# Mutations in a minibinder against an ASH domain-containing protein

The target is the abnormal spindle-like microcephaly-associated protein ASH domain-containing protein from Comamonadaceae.

Target sequence: MRCLLPSFRHCVALSALAVACDAHAQSQTYKLQLPLESDSDVVLQDIVVDAKQTRVTLAVKNTTDESFEACAQPTGSPDAFTLKDLGTGTVLPQLSIGGLSFCNVKMDVVKPGRNKLVKITFPPLPAGATRLQLGEANCQPKPDSDMDYWCFKNIVLPAR

Starting binder sequence: MRVEAVKKGTSFKVFVRIYDDEGRLLASWMIFTSPEEVAERVREVVEELRRELGEPVELVIINE

Predicted starting complex, target first:
Amino acid sequence: MRCLLPSFRHCVALSALAVACDAHAQSQTYKLQLPLESDSDVVLQDIVVDAKQTRVTLAVKNTTDESFEACAQPTGSPDAFTLKDLGTGTVLPQLSIGGLSFCNVKMDVVKPGRNKLVKITFPPLPAGATRLQLGEANCQPKPDSDMDYWCFKNIVLPAR
Amino acid sequence: MRVEAVKKGTSFKVFVRIYDDEGRLLASWMIFTSPEEVAERVREVVEELRRELGEPVELVIINE
Repeated sequence: MRCLLPSFRHCVALSALAVACDAHAQSQTYKLQLPLESDSDVVLQDIVVDAKQTRVTLAVKNTTDESFEACAQPTGSPDAFTLKDLGTGTVLPQLSIGGLSFCNVKMDVVKPGRNKLVKITFPPLPAGATRLQLGEANCQPKPDSDMDYWCFKNIVLPAR
Repeated sequence: MRVEAVKKGTSFKVFVRIYDDEGRLLASWMIFTSPEEVAERVREVVEELRRELGEPVELVIINE
């Protein structure tokens, strides 16, 4: 595809082609490699942002010498992931998740030295979002549990 | 038969260990998922053992 904007007055007869030049900012990839603070076996690998959605990739790694079981909360679960724009307070719900079986179906086994890539989609970020929080159950503490939810509390996207 | 669910410090991993009546370790692995799912999975393990063995199975929760 070729955008011909060196002279705009030569583009008047090309009004339909001006639509093709709007294939501008299709997506932005942020390669963060941000480990989960309390357990570095979960790494926020990247976030891909475009006008249709935000996609997060987590690497769930087993750096231990024992197998572990893991699963994903299905979309619509109260424990599903949310993506929060800390600048506006907007909370984006999980639209899809893949790479692990759903917790209501089965657990997946991750053997020592292996990993799983978990991909989670959300609605598009608010314009100008640069500070995010990603976590299960909107990172809310669960006072009747002795375990915390997975929560990346301070995700910083470089300014655009 | 005894099932221990062991949480170590601030890790999100819970060890599940199964011992026979002589205290011998039969199985050990981890659960690495959200809090509600850990509790549910541990309960499933205990109930499956009770069903398969037809005998009492003790569950012990340990915070280390």

All structures and binding changes described here are computed predictions for each variant, not measurements.

## E37V and R40 in place of E40

Together, E37V and E40R in the binder's first helix are predicted to improve binding. V37 gives up the glutamate's hydrogen bond to target Q73, but stays against target C71 and C103 and also reaches M107, a sulfur-rich patch that plausibly suits a nonpolar side chain. Position 40, previously without a stable partner, now hydrogen-bonds to the backbone of target C103, while binder T33 loses its bond to the target C71 backbone. Neither mutation can be credited alone. Both enter the template, the best design so far, on which each new variant is built.

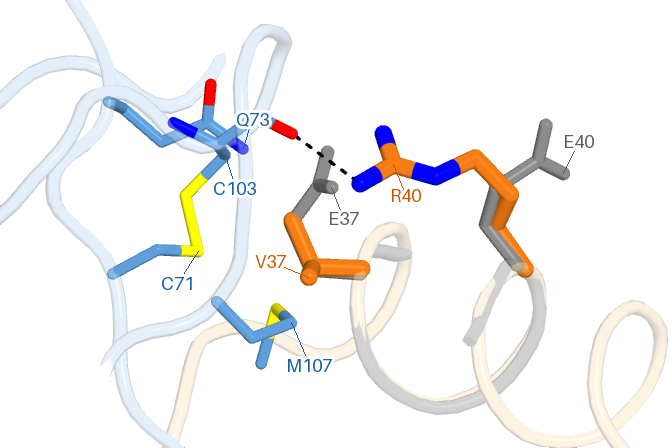
E37V and E40R, with old side chains in gray, new ones in orange and target C71, Q73, C103 and M107 in blue. Each close-up shows one of several predicted models, with close polar atoms joined by dashes; the text goes by what most predictions agree on, which may be fewer bonds.

## F12P

With F12P in a binder loop, the modelled interaction gets stronger. The phenylalanine lies against target L36, S38, D148, Y149 and W150, and its backbone hydrogen-bonds to D39. Proline retains only S38 and W150, while neighboring binder K13 gains packing against target D39. Since position 12 now touches less of the target, the benefit may come from proline restricting the loop to a suitable shape. F12P is carried forward.

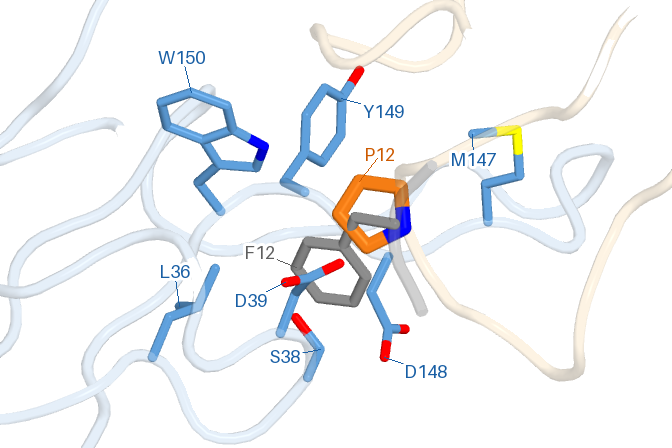
F12P beside target L36, S38, D39, D148, Y149 and W150.

## T10K

The loop mutation T10K leaves predicted binding about the same. Lysine loses the threonine's side-chain hydrogen bond to target D148 but preserves both the packing and the main-chain hydrogen bond with that residue, which suggests that the side-chain bond is dispensable. The template keeps T10.

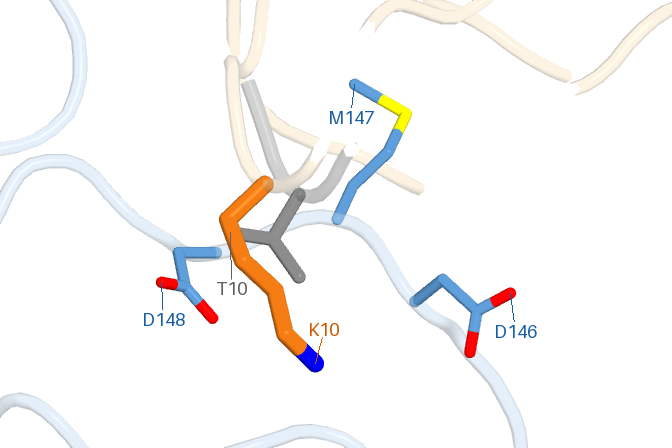
T10K with target D146, M147 and D148.

## I31K

I31K, in the binder's third strand, is predicted to impair binding severely. Isoleucine only grazes target E69 and M107, whereas lysine forms a salt bridge with E69. Other contacts shift, and the losses include binder S28's hydrogen bond to target E66 and binder V14's contact with target M147. Target E69 already engages binder W29 and R41, so another cation may disturb a settled arrangement. I31 stays.

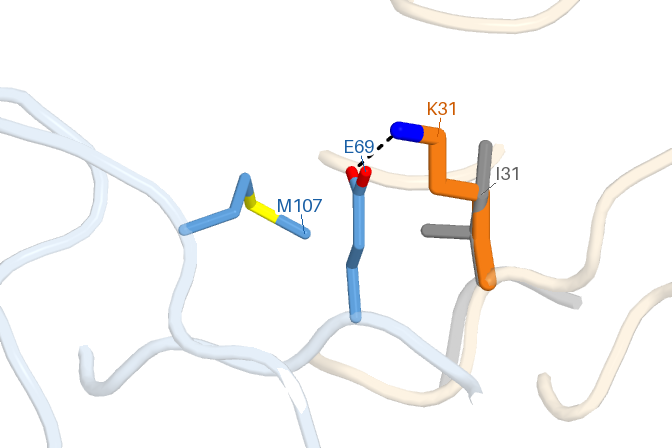
I31K near target E69 and M107.

## I31F and R41E

Combining I31F in the third strand with R41E in the first helix makes little difference to the modelled interaction. F31 rests against target E69 and M107 more fully than isoleucine does. Position 41 exchanges its salt bridge with target E69 for contact with M107, and binder W29 loses its hydrogen bond to E69. Added packing may offset the lost polar contacts, though the effects cannot be separated. Neither mutation is adopted.

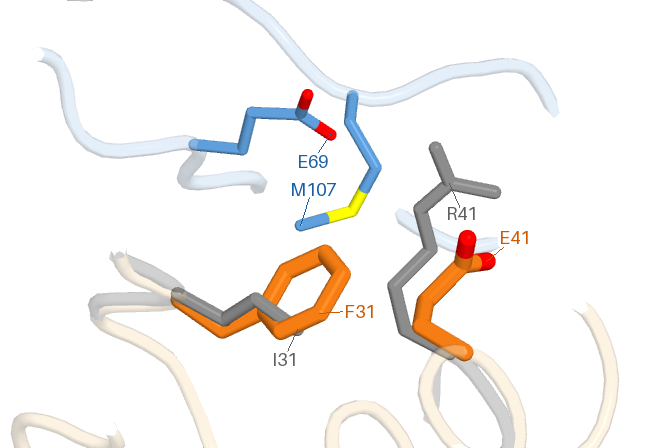
I31F and R41E with target E69 and M107.

## F15W

Predicted binding is essentially unchanged by F15W in the binder's second strand. Either ring merely brushes target E66, so the larger indole appears to find no additional surface to cover. The template retains F15.

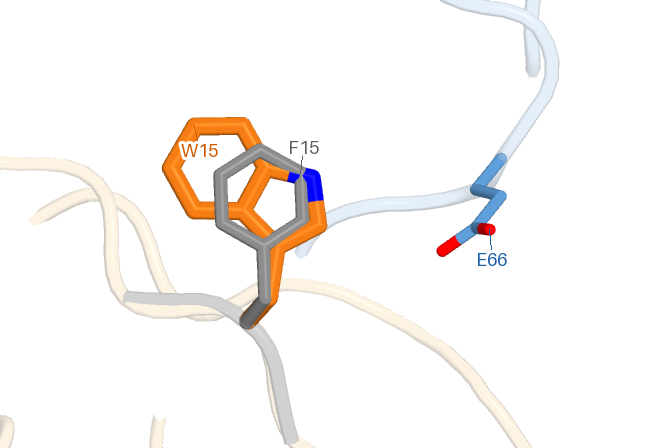
F15W next to target E66.

## S28Y

The modelled interaction gets weaker with S28Y in the third strand. Serine hydrogen-bonds to target E66, while tyrosine simply lies against it. Both have a hydroxyl, but tyrosine probably holds its own too far from the backbone to meet the same carboxylate. S28 is kept.

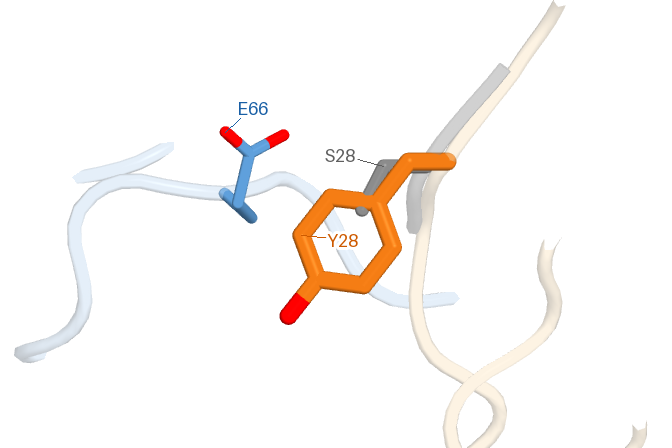
S28Y with target E66.

## W29H

W29H, one position along the strand, is predicted to impair binding greatly. Tryptophan both covers target E69 and hydrogen-bonds to it, and histidine keeps the contact without the bond. Farther away, binder K13, V14 and S34 lose packing against target D39, M147 and Y149, respectively. The W29 hydrogen bond also disappears in the I31F and R41E variant at no net cost, so the bulk of the indole may matter as well. Tryptophan remains in the template.

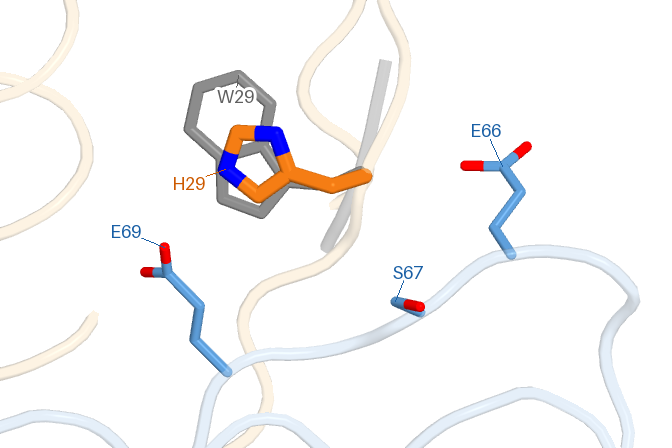
W29H alongside target E66, S67 and E69.

## P12V and I31R

When P12V in the loop accompanies I31R in the third strand, the modelled interaction gets much weaker. In the template, P12 contacts target S38 and W150, and I31 lightly touches target E69 and M107. The variant cannot be placed reliably on the target, so its contacts offer no explanation. A cation at position 31 is a suspect, given I31K, but removing the proline may contribute. Both mutations are set aside.

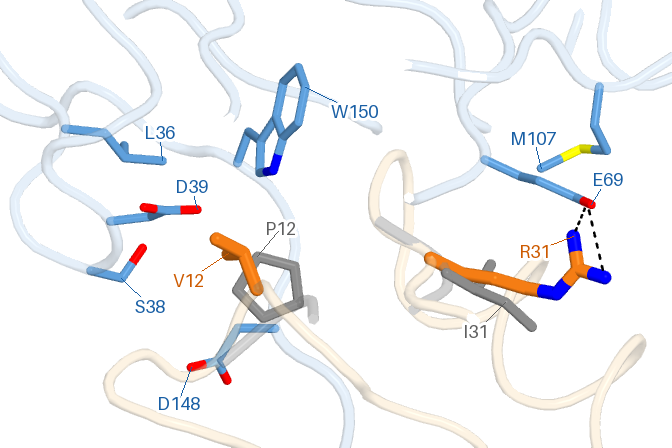
P12V and I31R with target residues including S38, E69, M107 and W150.

## F32D

A large loss of predicted binding follows F32D in the third strand. Phenylalanine sits among target D39, V42, F68 and W150, with its backbone paired to target E69. Aspartate preserves that pairing, still touches F68 and even hydrogen-bonds to W150, but it loses V42 and brings a negative charge close to D39. Repulsion and poorer filling of a largely hydrophobic pocket probably outweigh the new bond. The template is unchanged.

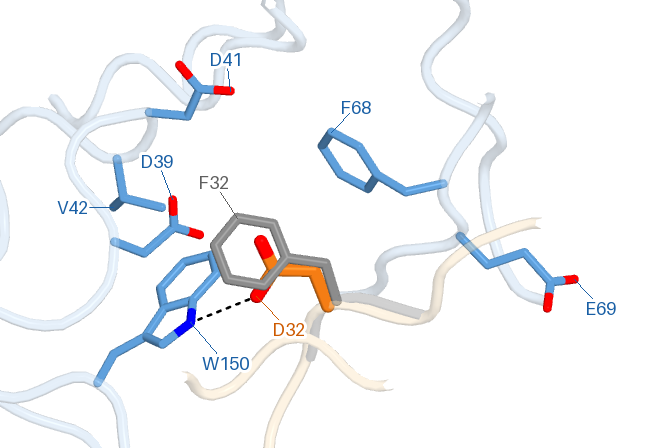
F32D among target D39, D41, V42, F68, E69 and W150.

## F32R

At the same position, F32R is predicted to impair binding. Arginine keeps the backbone pairing and forms salt bridges with target D39 and D41, but gives up the ring's contacts with V42 and W150. Binder K13 also loses its own bridge to target D41. Complementary charge may explain why arginine costs less than aspartate, yet both results point to a preference for the nonpolar ring. F32 is retained.

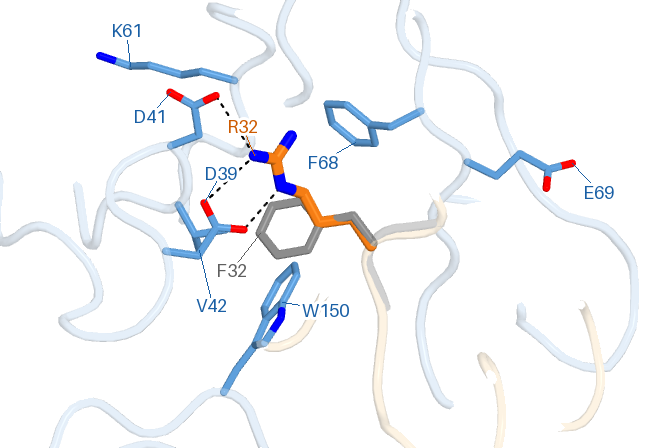
F32R among target D39, D41, V42, K61, F68 and W150.

## T33I and R40K

T33I, in the loop after the third strand, and R40K, in the first helix, together make the modelled interaction far weaker. Where threonine makes only glancing contacts, isoleucine presses against target A70, C71 and M107, and binder V37 loses its contact with M107. Lysine fails to reproduce the arginine's hydrogen bond to the target C103 backbone. Crowding at position 33, the shorter reach at position 40 or both could be responsible. Neither is carried forward.

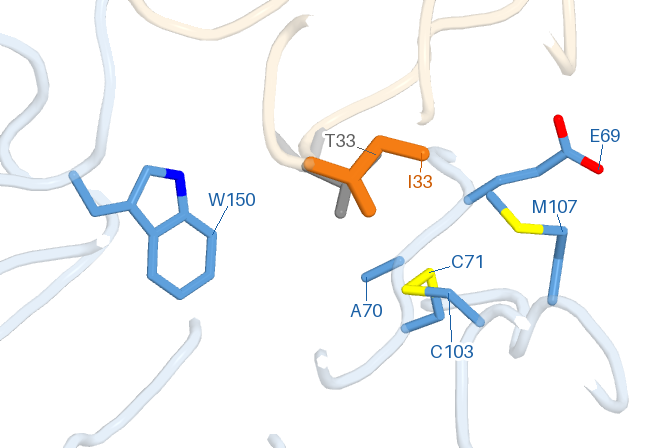
T33I near target A70, C71, C103 and M107.

## S34E and P35D

The pair S34E and P35D, where that loop enters the helix, is predicted to impair binding sharply. In the template, S34 hydrogen-bonds to target Q73 and touches Y149, while P35 lies against target M147 and Y149. No dependable bound arrangement emerges for the variant, so its contacts are unknown. Adjacent carboxylates may be poorly tolerated by this acidic target surface, and losing proline may alter the start of the helix. The template keeps S34 and P35.

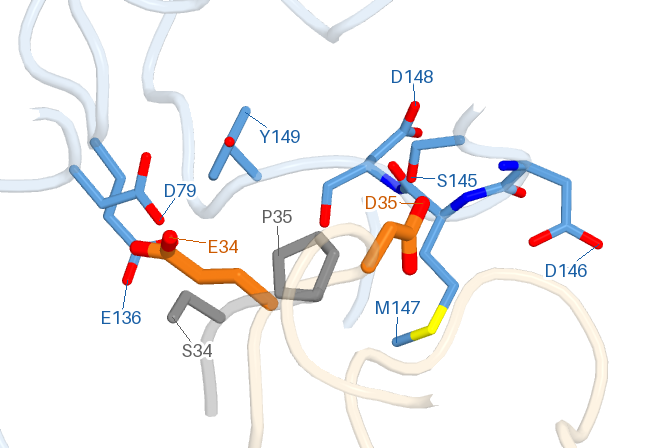
S34E and P35D, laid onto the earlier design's pose, with target D79, E136, M147, D148 and Y149.

## M30A

M30A, in the third strand, is predicted to improve binding. Methionine spreads across target T64, E66 and F68. Alanine touches only F68 of these, but maintains the main-chain hydrogen bonds to target S67 and E69. Binder S11, P12 and F15 gain packing against target D39, M147 and E66, respectively, while binder K13 and V14 lose theirs against D39 and M147. A smaller side chain may let the binder settle more comfortably around the paired strand. M30A joins the template.

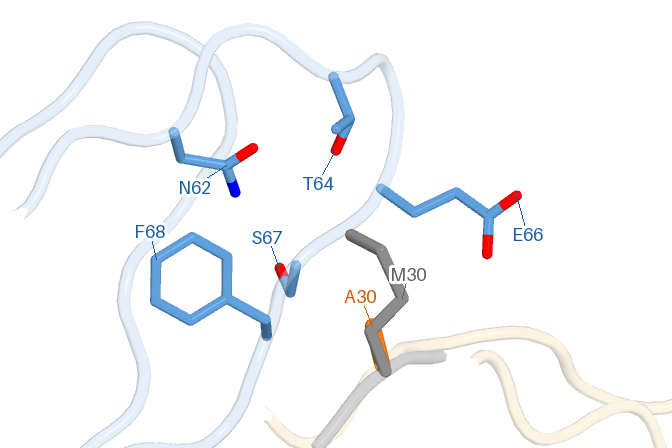
M30A with target N62, T64, E66, S67 and F68.

## T33A and S34E

With the loop mutations T33A and S34E, the modelled interaction gets weaker. In the current template, T33 again hydrogen-bonds to the target C71 backbone, which alanine's side chain cannot do. E34 keeps the serine's contacts with target Q73 and Y149 but extends to the acidic D79 and E136, with its charge close to D79. Binder T10 also loses its main-chain bond to target D148. Repulsion would fit both variants containing S34E, although neither isolates it. The pair is not adopted.

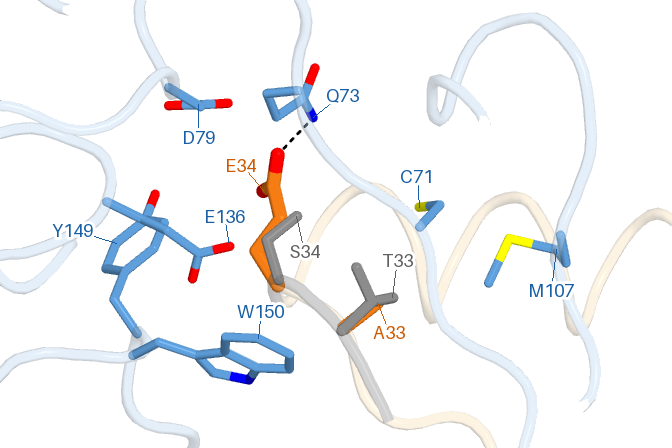
T33A and S34E beside target C71, Q73, D79, E136 and Y149.

## T10Y

The loop mutation T10Y is predicted to impair binding. Threonine holds target D148 through main-chain and side-chain hydrogen bonds, whereas tyrosine only skims target D148 and S38. T10K, on an earlier template, preserves the main-chain bond and is tolerated, so the ring may be costly because it shifts the loop backbone away from D148. T10 stays.

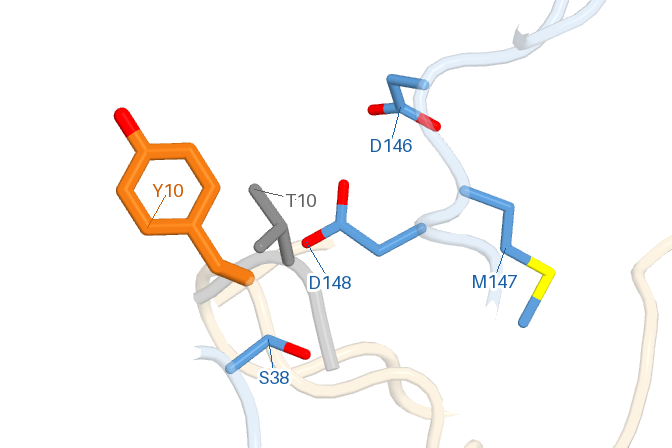
T10Y with target S38, D146, M147 and D148.

## P35S

At the start of the first helix, P35S weakens the modelled interaction. Proline nestles against target M147, D148 and Y149, while serine instead hydrogen-bonds to target Q73 and touches D79. Binder T10 loses its hydrogen bonds to target D148, and binder K7 switches its salt bridge from target D146 to D148. The proline ring therefore seems to help seat this target loop against the binder. P35 is kept.

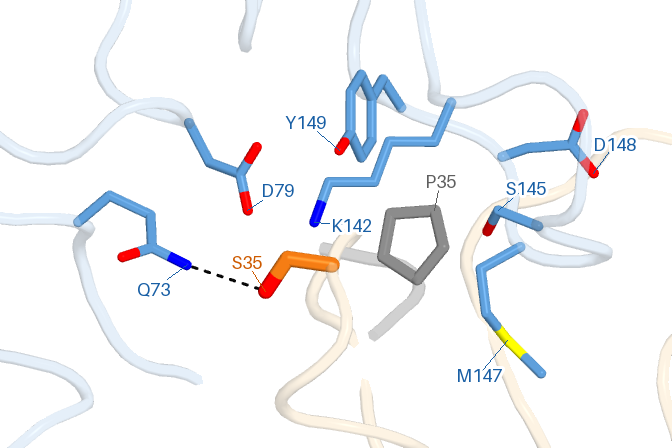
P35S near target Q73, D79, M147, D148 and Y149.

## The design with F12P, M30A, E37V and E40R

The best design overall carries F12P, M30A, E37V and E40R. It is predicted to bind far better than the starting design, and its interface is modelled with confidence.

Final binder sequence: MRVEAVKKGTSPKVFVRIYDDEGRLLASWAIFTSPEVVARRVREVVEELRRELGEPVELVIINE

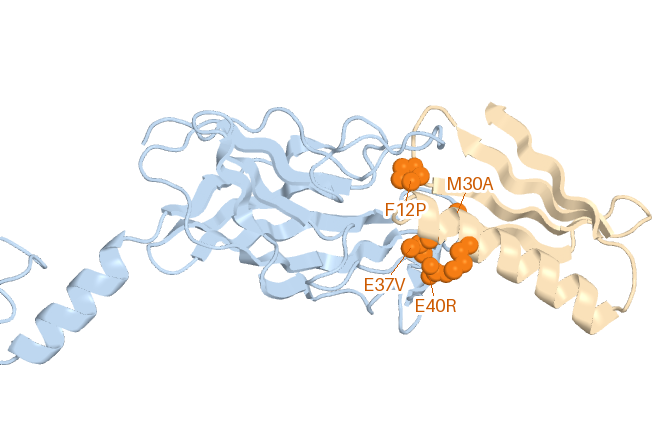
The whole final complex, with the target in pale blue, the binder in pale orange and side chains that differ from the start as orange spheres.

## What the target wants from a binder

The predictions favor a binder whose third strand pairs with the backbone of target S67 and E69. Along that strand, they prefer a short hydrogen-bonding side chain at 28 for target E66, tryptophan at 29 over target E69, a small residue at 30, and phenylalanine at 32 against target V42, F68 and W150.

Around this core, they favor proline at binder positions 12 and 35, and a residue at 10 that preserves the main-chain bond to target D148. Binder K7 and K13 complement target D146 and the D39 and D41 pair, respectively, although neither lysine is varied here. Small polar residues at 33 and 34 meet target C71 and Q73, and V37 and R40, supported only as a pair, engage target C103.

The predictions disfavor charge at binder position 32, a cation at 31, tyrosine at 10 or 28, histidine at 29 and, less certainly, acidic residues at 34 and 35. Although the target surface is acidic, a new salt bridge does not ensure stronger predicted binding, and a smaller side chain can be preferable where it appears to help the backbones fit.